# Mutating a nanobody against an archaeal DUF3850 protein

The target is an archaeal DUF3850 domain-containing protein, possibly one domain of it: MIIHELKTVNPYFNDIWNRIKNFDVRLNDRDFKVNDYVLLREFDPTTLNKYLFREILCRIYYIFKDSKFLKKNIIIIGIHIIEKVRLK

The binder starts as this nanobody, numbered sequentially along its chain: QVQLQESGGGLVQPGGSLRLSCAASGSIFRIIIMGWYRQTPGNQRELVATIDFEDLTDYADSLKGRFTISRENAENTVYLQMNSLKPEDTAIYYCKYLGRPPGRLYTDYWGQGTQVTVSS

Folding the sequences together gives this model.
């Protein structure tokens, strides 16, 4: 088991933070496994091009990577929130 | 400051057993994952076993059934029971904790390592 650190942009970060969604869609660029953790780090890719001050620690409970339904190298991870953190 | 101290390594005959311990000291807050890794000369550290704060365990496939990870919550201590030891288990064994000190990001903490030698 490991923690995967993930840049997460709004509105998707805020939707997870507010418990509106419980999944994340991204490139399958590492070995994600059920029961691994993800640390979602709020990121501004446009105006600031830097990390902001919110993080969400989650556990992966489900992985969907069926190329019949997804573009190549795209993965959906189902996540449970363990902890929400404000650094400032 | 966070410090991890391994103990229990040493020299053992093939087929023998050892129990490694790793205790954390200093200001660690919210430990999520504890684990053991090992390293032989010229190679990268390889996973041996992990245990999380809910006691879910994960093992390297080749070691499953011979090695058992466990922990003691009250003391932030993780153990590795190694049975049926073989010469290829000779390595430096490192504990790793993943946690957060107060007011800081989640960070990996590594111990100094303990030598395990299985004589052929």
């Amino acid at each position: 088991m490991i923690i995967h650190e993930l840049k997460t942009v709004n509105p998707y970060f805020n939707d997870i933070w507010n418990r509106i969604k419980n999944f994340d869609v991204r490139l399958n660029d590492r070995d994600f496994k059920v029961n691994d953790y993800v640390l979602l780090r709020e990121f501004d890719p446009t105006t600031l091009n830097k990390y902001l001050f919110r993080e969400i620690l989650c556990r992966i409970y489900y992985i969907f990577k069926d190329s019949k339904f997804l573009k190549k190298n795209i993965i959906i991870i189902g996540i449970h929130i363990i902890e929400k953190v404000r650094l400032k | 400051q966070v410090q991890l101290q391994e103990s229990g390594g040493g020299l053992v005959q093939p087929g023998g057993s050892l129990r490694l311990s790793c205790a954390a000291s200093g200001s660690i807050f919210r430990i999520i994952i504890m684990g053991w890794y090992r390293q032989t000369p010229g190679n990268q550290r390889e996973l041996v076993a992990t245990i999380d704060f809910e006691d879910l365990t994960d093992y390297a496939d080749s070691l499953k059934g011979r090695f058992t990870i466990s922990r003691e919550n009250a003391e932030n201590t993780v153990y590795l029971q190694m049975n049926s030891l073989k010469p290829e288990d000779t390595a430096i064994y490192y504990c790793k904790y993943l946690g957060r000190p107060p007011g800081r990001l989640y960070t990996d903490y590594w111990g100094q390592g303990t030598q395990v030698t299985v004589s052929s």

All structures and binding effects here are model predictions, and experiments might show otherwise.

Step 1. D52E/F53G, in the binder's CDR2, is predicted to diminish binding sharply, so the starting design remains the incumbent. Binder D52 lies against target M1, hydrogen-bonds to Y37 and forms a salt bridge with R59, while binder F53 rests on the same Y37. The variant cannot be placed reliably on the target. Lengthening the acid and removing the ring may both disturb the fit around that tyrosine.

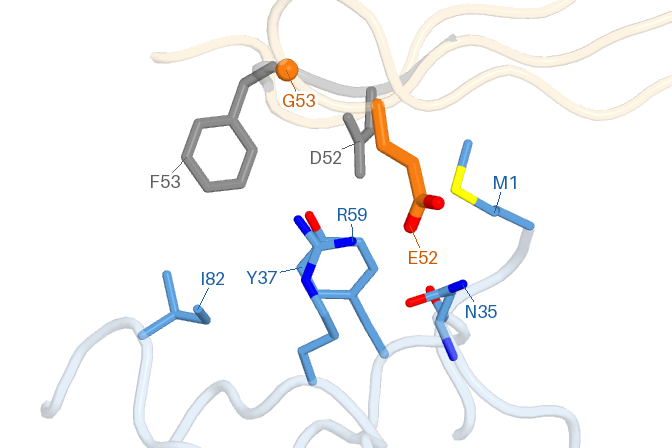
D52E/F53G overlaid on the earlier pose near target M1, Y37 and R59, with old side chains gray, new ones orange and target residues blue. These views use one predicted model apiece and draw its polar contacts as dashes; the description keeps to bonds found in a majority of the models.

Step 2. T50A/L56D, also in CDR2, leaves predicted binding about level and is not kept. Alanine lacks the hydroxyl with which binder T50 can hydrogen-bond to the backbone of target M1. Binder position 56 trades packing on target M1 and N35 for a salt bridge with R59, and several CDR1 and CDR3 contacts rearrange. Gains and losses may cancel.

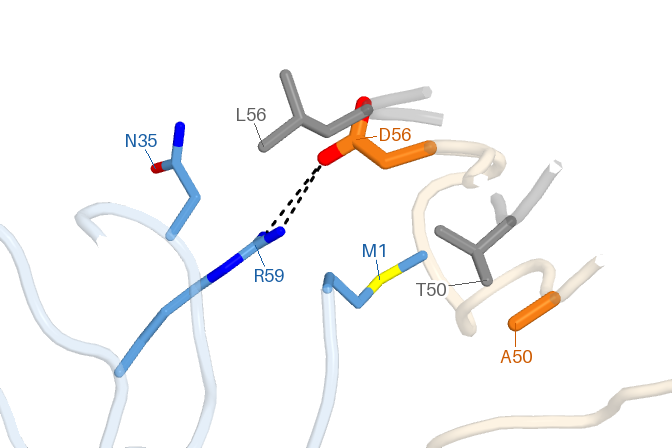
T50A/L56D beside target M1, N35 and R59.

Step 3. With L56K/Y106F, predicted binding is essentially unchanged, and the incumbent stays. The lysine puts a positive charge near target R59. In CDR3, binder F106 loses the tyrosine's hydrogen bond to target E83, but still covers L39 and L57, adds packing on E55, E83 and V85, and makes a backbone hydrogen bond to E55. The ring at this position may matter more than its hydroxyl.

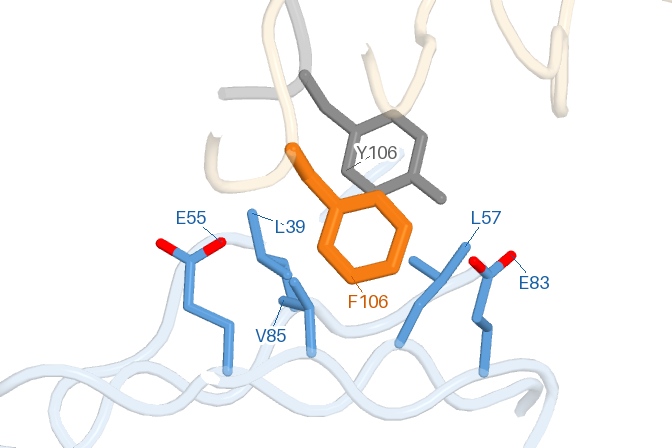
Y106F among target L39, E55, L57, E83 and V85.

Step 4. D52Y/R100Y is predicted to diminish binding greatly and is discarded. No dependable complex emerges. Both mutations replace a charged residue with a bulky ring, forfeiting the salt bridges from binder D52 to target R59 and from binder R100, in CDR3, to target E55. Either could be responsible.

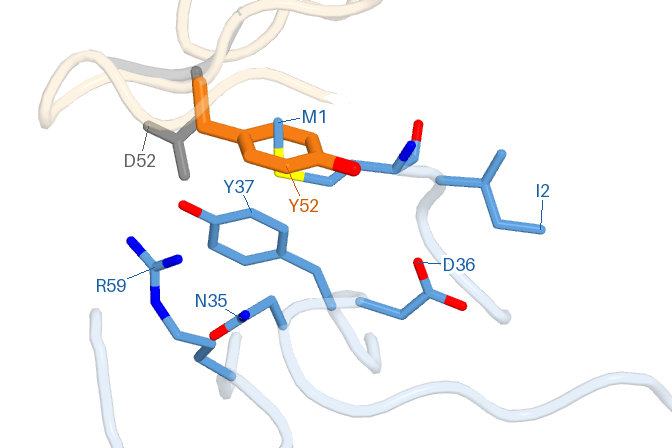
D52Y overlaid on the earlier pose near target M1, Y37 and R59.

Step 5. The pair T50I/L56M is set aside, as it is predicted to diminish binding. Isoleucine cannot reproduce the side-chain hydrogen bond from binder T50 to the backbone of target M1, and methionine reshapes the contact with target M1 and N35. The pose is uncertain. Since alanine at binder position 50 was tolerated in step 2, added bulk is a likelier problem than the missing hydroxyl alone.

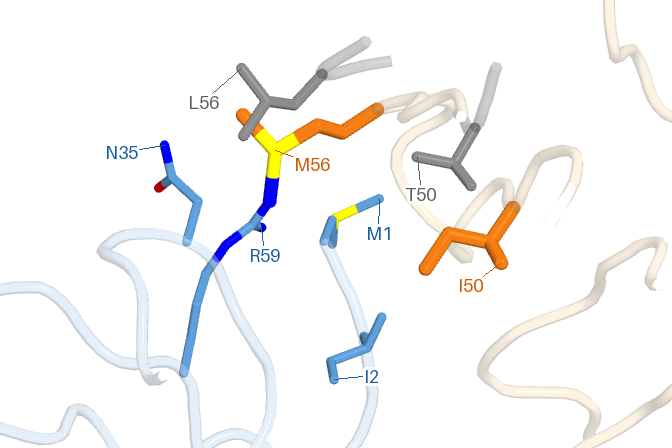
T50I/L56M near target M1, I2, N35 and R59.

Step 6. For D52V/L56N the prediction is greatly diminished binding, and neither mutation is kept. Valine offers no polar group to target Y37 or R59, and asparagine replaces the leucine's hydrophobic contact with target M1 by an amide. Without a trustworthy pose, the new contacts cannot be read.

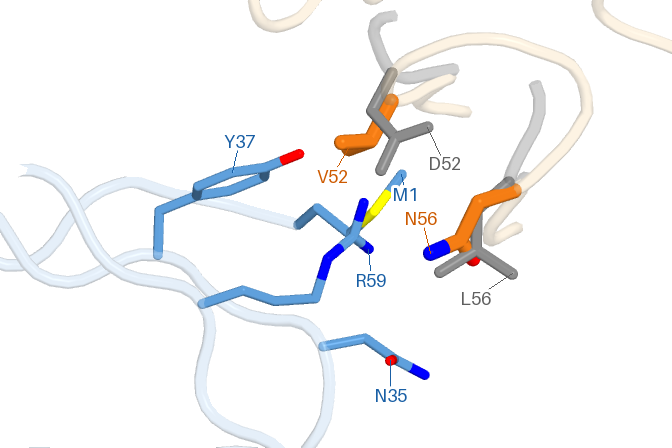
D52V/L56N overlaid on the earlier pose beside target M1, N35, Y37 and R59.

Step 7. D52M/L56N is likewise predicted to diminish binding severely and is dropped, its placement unresolved. Flexible methionine does no better than branched valine in replacing the aspartate's bonds to target Y37 and R59. Both variants contain L56N, however, so the blame cannot be assigned to binder position 52 alone.

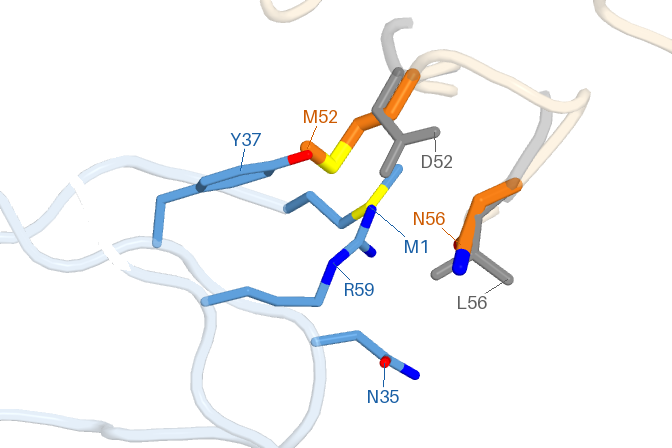
D52M/L56N overlaid on the earlier pose beside target M1, N35, Y37 and R59.

Step 8. D52E/L56V brings another large predicted fall in binding, and the incumbent stands. Glutamate preserves the charge and valine the hydrophobic character, yet the binder finds no settled position. Together with step 1, this suggests that the site beside target M1 and Y37 needs the short reach of aspartate, and that negative charge is not enough.

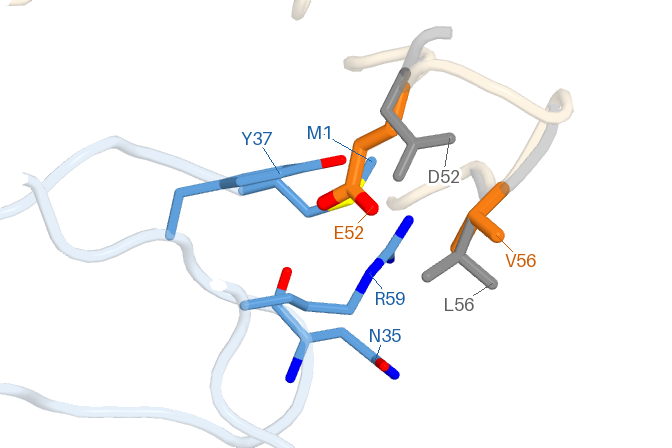
D52E/L56V overlaid on the earlier pose beside target M1, N35, Y37 and R59.

Step 9. I33V/Y106D is predicted to diminish binding and is not carried forward. Binder I33, in CDR1, touches target M1, I2 and Y37, and valine shortens it by one carbon. The more drastic change replaces the ring lying on target L39 and L57 with an acid, close to target E83. Lost hydrophobic cover and charge repulsion are plausible causes, although the pose is too uncertain to confirm them.

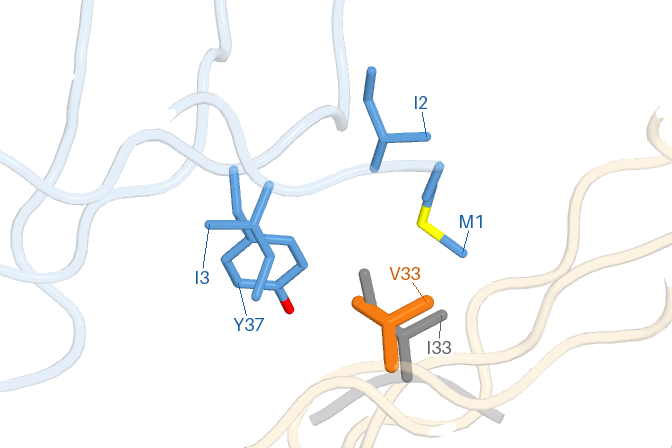
I33V beside target M1, I2, I3 and Y37.

Step 10. Predicted binding is diminished by D52G/T57I, which is also dropped. Binder G52 only grazes target M1 and Y37, without the aspartate's hydrogen bond or salt bridge, and binder position 57 is marginal to the interface before and after. Binder F53 gains contacts with target Y37 and L57, but binder T50 loses its bond to target M1 and binder Y106 leaves target L57. The rearrangement apparently does not make up for the missing aspartate.

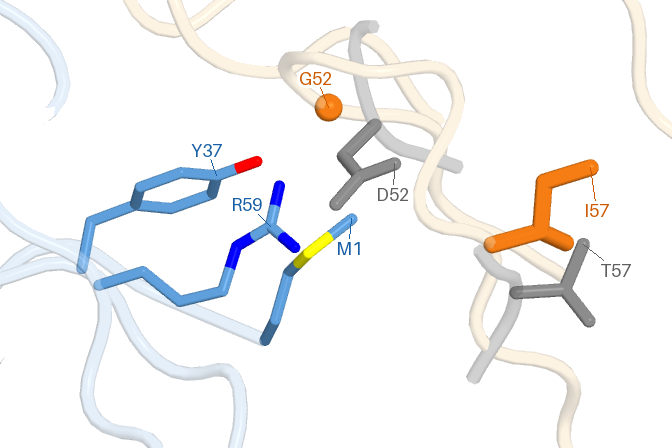
D52G/T57I near target M1, Y37 and R59.

Step 11. I32Y/Y106W is predicted to diminish binding, leaving the incumbent in place. Binder I32, in CDR1, sits on target Y37 and L57, and binder Y106 also touches that leucine. Enlarging both could crowd the same patch of strand, but the variant has no reliable placement and the two effects cannot be separated.

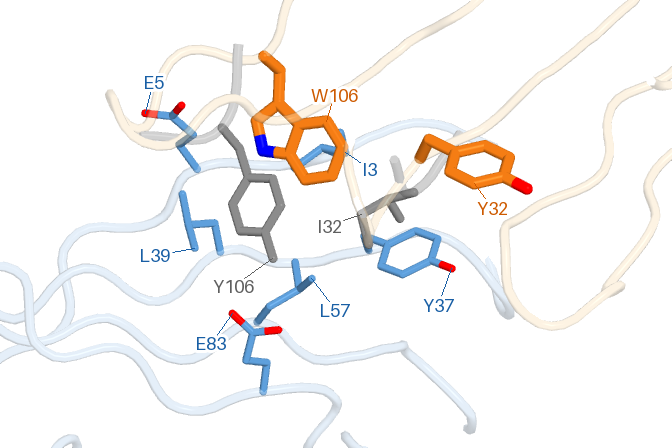
I32Y/Y106W near target Y37, L39, L57 and E83.

Step 12. L56R/D108N is predicted to boost binding, and the variant becomes the incumbent. Binder R56 keeps contact with target M1 despite bringing a like charge near R59. In CDR3, binder N108 hydrogen-bonds to target E5, where the aspartate had no steady contact; neutralizing it may also relieve repulsion. Binder R100 gains a salt bridge with target E83, and binder L105 reaches target E55 and V85. Meanwhile binder I33 leaves target M1 and I2, and binder D52 loses its bridge to target R59 while retaining the bond to Y37. Neither mutation can be credited alone.

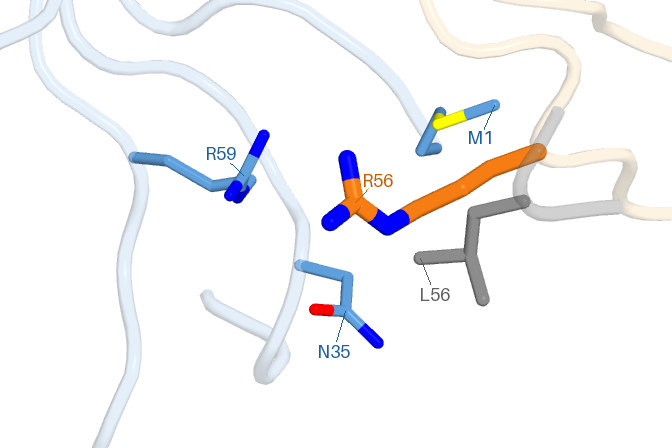
L56R beside target M1, N35 and R59.

Step 13. F53V/R56D is predicted to diminish binding heavily and is rejected. The charges look better matched, since binder D52 and D56 both form salt bridges with target R59. However, binder F53 had packed against target Y37 and I82, and valine merely brushes I82. Aspartate at binder position 56 was tolerated in step 2, so the lost ring is the likelier cause, though giving up the arginine may contribute.

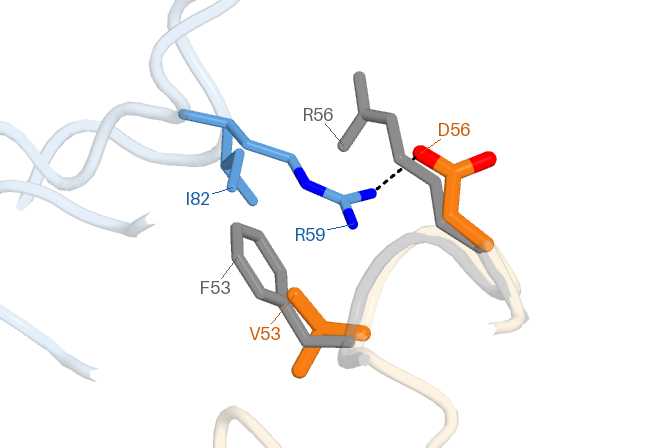
F53V/R56D near target R59 and I82, with the old binder overlaid on the new pose.

Step 14. A steep predicted decline in binding follows I33R/D52G, so the incumbent holds. A long, charged side chain replaces the isoleucine lying on target I3 and Y37, while glycine removes the hydrogen bond to that tyrosine. No credible pose remains. The drop exceeds that with D52G in step 10, hinting that the arginine adds harm, although the backgrounds differ.

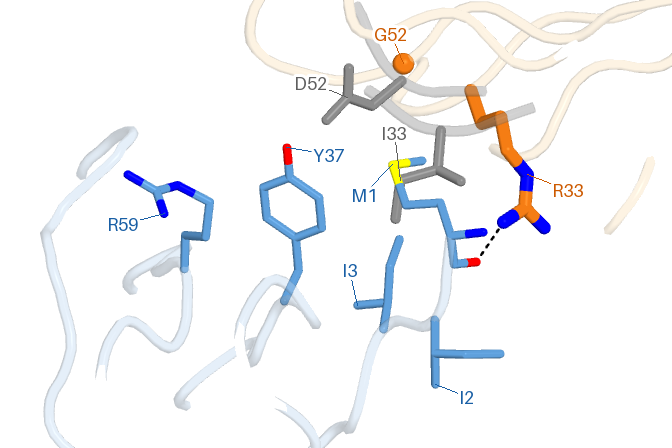
I33R/D52G near target M1, I3, Y37 and R59.

Step 15. I33M/N108D is predicted to diminish binding and is not adopted. Binder M33 keeps target Y37 but exchanges I3 for M1 and I2, and restoring aspartate at binder position 108 removes the hydrogen bond to target E5. New contacts from binder R56 to target R59 and from binder Y106 to target R41 do not compensate. The cost could lie in the shifted packing, the restored negative charge or both.

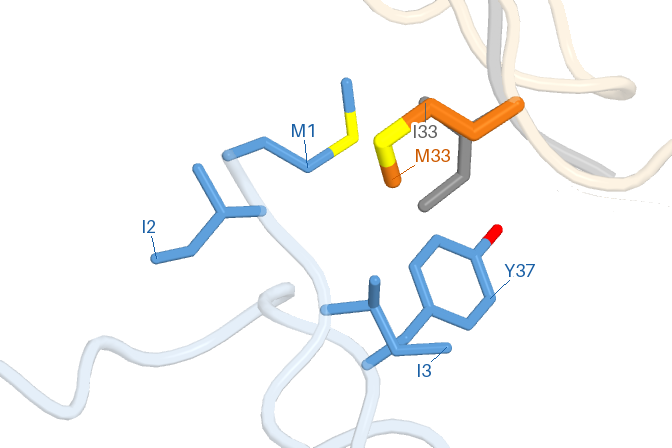
I33M beside target M1, I2, I3 and Y37.

Step 16. With D52I/L98F, binding is predicted to diminish drastically, and the incumbent is retained. Isoleucine cannot hydrogen-bond to target Y37, and phenylalanine enlarges a CDR3 residue that touches target I3. The complex is too poorly defined to show new contacts, but the result resembles those of earlier variants lacking binder D52.

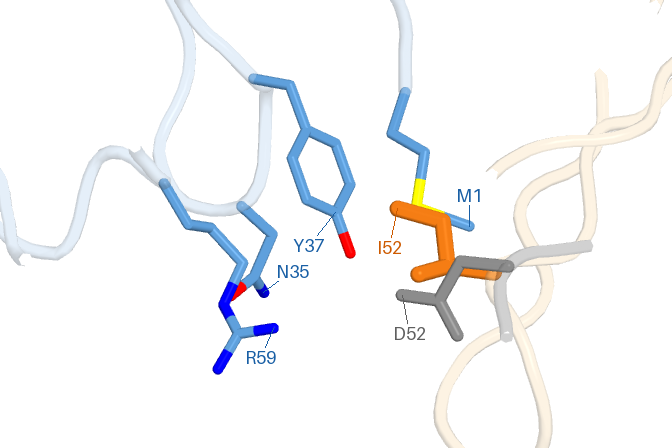
D52I overlaid on the earlier pose beside target M1, N35, Y37 and R59.

Step 17. L98F/Y106W is predicted to boost binding, and both mutations enter the incumbent. Binder F98 extends the leucine's contact with target I3 to L39 and L57. Binder W106 covers target L39, E55, L57, E83 and V85, keeping the backbone hydrogen bond to E55 but losing the tyrosine's bond to E83. Binder N108 also loses its bond to target E5. Fuller packing on these strands seems to outweigh both losses. In hindsight, I32Y and D52I become the likelier culprits in steps 11 and 16.

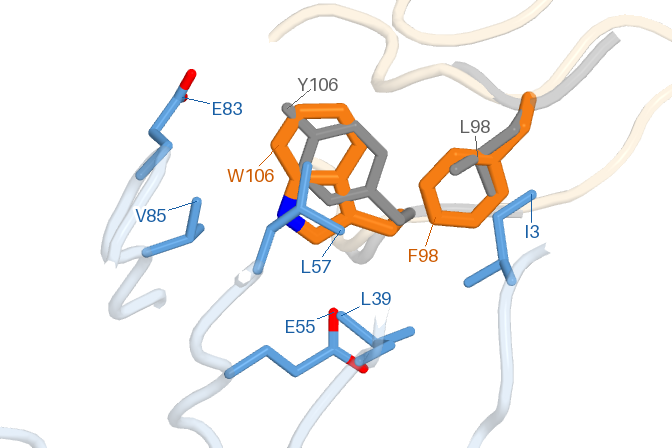
L98F/Y106W against target I3, L39, E55, L57, E83 and V85.

Step 18. P101L/G103H, in CDR3, is predicted to boost binding further and yields a new incumbent. The contacts do not explain this: binder position 101 has no lasting partner, and position 103 only skims target L87, before and after. Replacing proline and glycine may alter the loop's preferred shape, but that is conjecture.

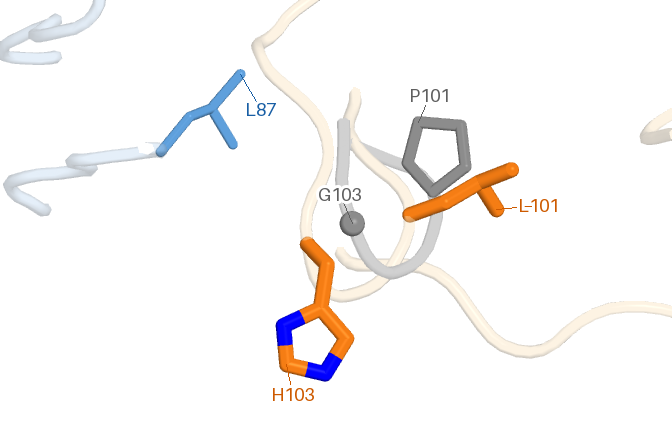
P101L/G103H with target L87.

Step 19. D58E/F98W is predicted to diminish binding, so the incumbent is unchanged. In CDR2, binder E58 keeps the aspartate's hydrogen bond to the backbone of target M1, but loses its packing there and brings its charge near target D36. Binder W98 touches target I3 and L57 but no longer L39. Binder W106 loses its contacts with target E55, and binder L105 leaves target V85, despite small gains elsewhere in CDR1 and CDR2. An oversized ring displacing CDR3 and repulsion between the acids are both possible causes.

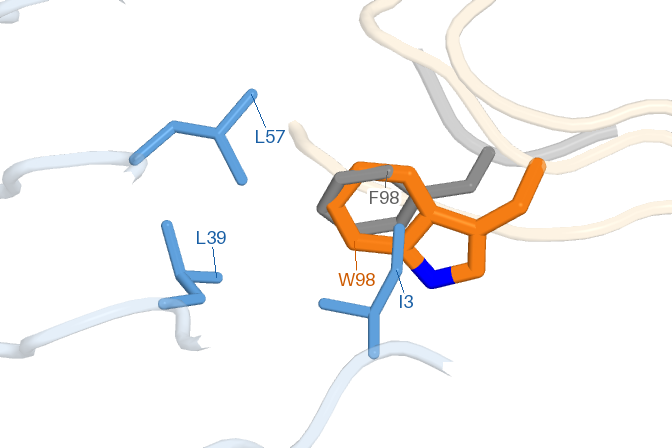
F98W beside target I3, L39 and L57.

The best design is that of step 18, carrying L56R/L98F/P101L/G103H/Y106W/D108N. It is predicted to bind far better than the starting nanobody, with moderate confidence in the modelled interface.

Its sequence is: QVQLQESGGGLVQPGGSLRLSCAASGSIFRIIIMGWYRQTPGNQRELVATIDFEDRTDYADSLKGRFTISRENAENTVYLQMNSLKPEDTAIYYCKYFGRLPHRLWTNYWGQGTQVTVSS

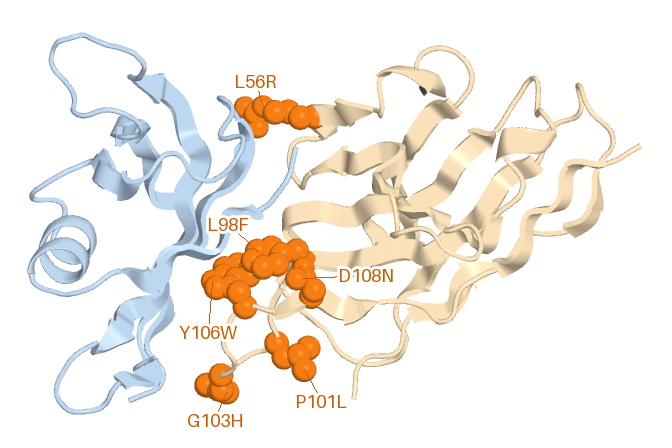
The final complex, with the target pale blue, the binder pale orange and side chains that differ from the start as orange spheres.

The predictions favor hydrophobic cover over the target's strands, although paired mutations make each positional preference an inference. Aromatic rings at binder positions 98 and 106, best as phenylalanine and tryptophan, lie across target I3, L39, L57 and V85. Binder I32, I33 and F53 surround target Y37, and a short aspartate at binder position 52 hydrogen-bonds to it. Around this core, binder T50 and D58 hold the backbone of target M1, binder E54 pairs with target R59, and binder R30 and R100 pair with target E83. The best design also has arginine at the fairly tolerant position 56, a neutral residue at 108, and leucine and histidine at 101 and 103.

The predictions disfavor replacing binder D52, even with glutamate, shrinking F53, adding bulk at 32 or 50, putting charge at 33 or 106, and combining tryptophan at 98 with a longer acid at 58. Extra salt bridges to target R59 bring no evident predicted gain and appear not to compensate for lost aromatic packing.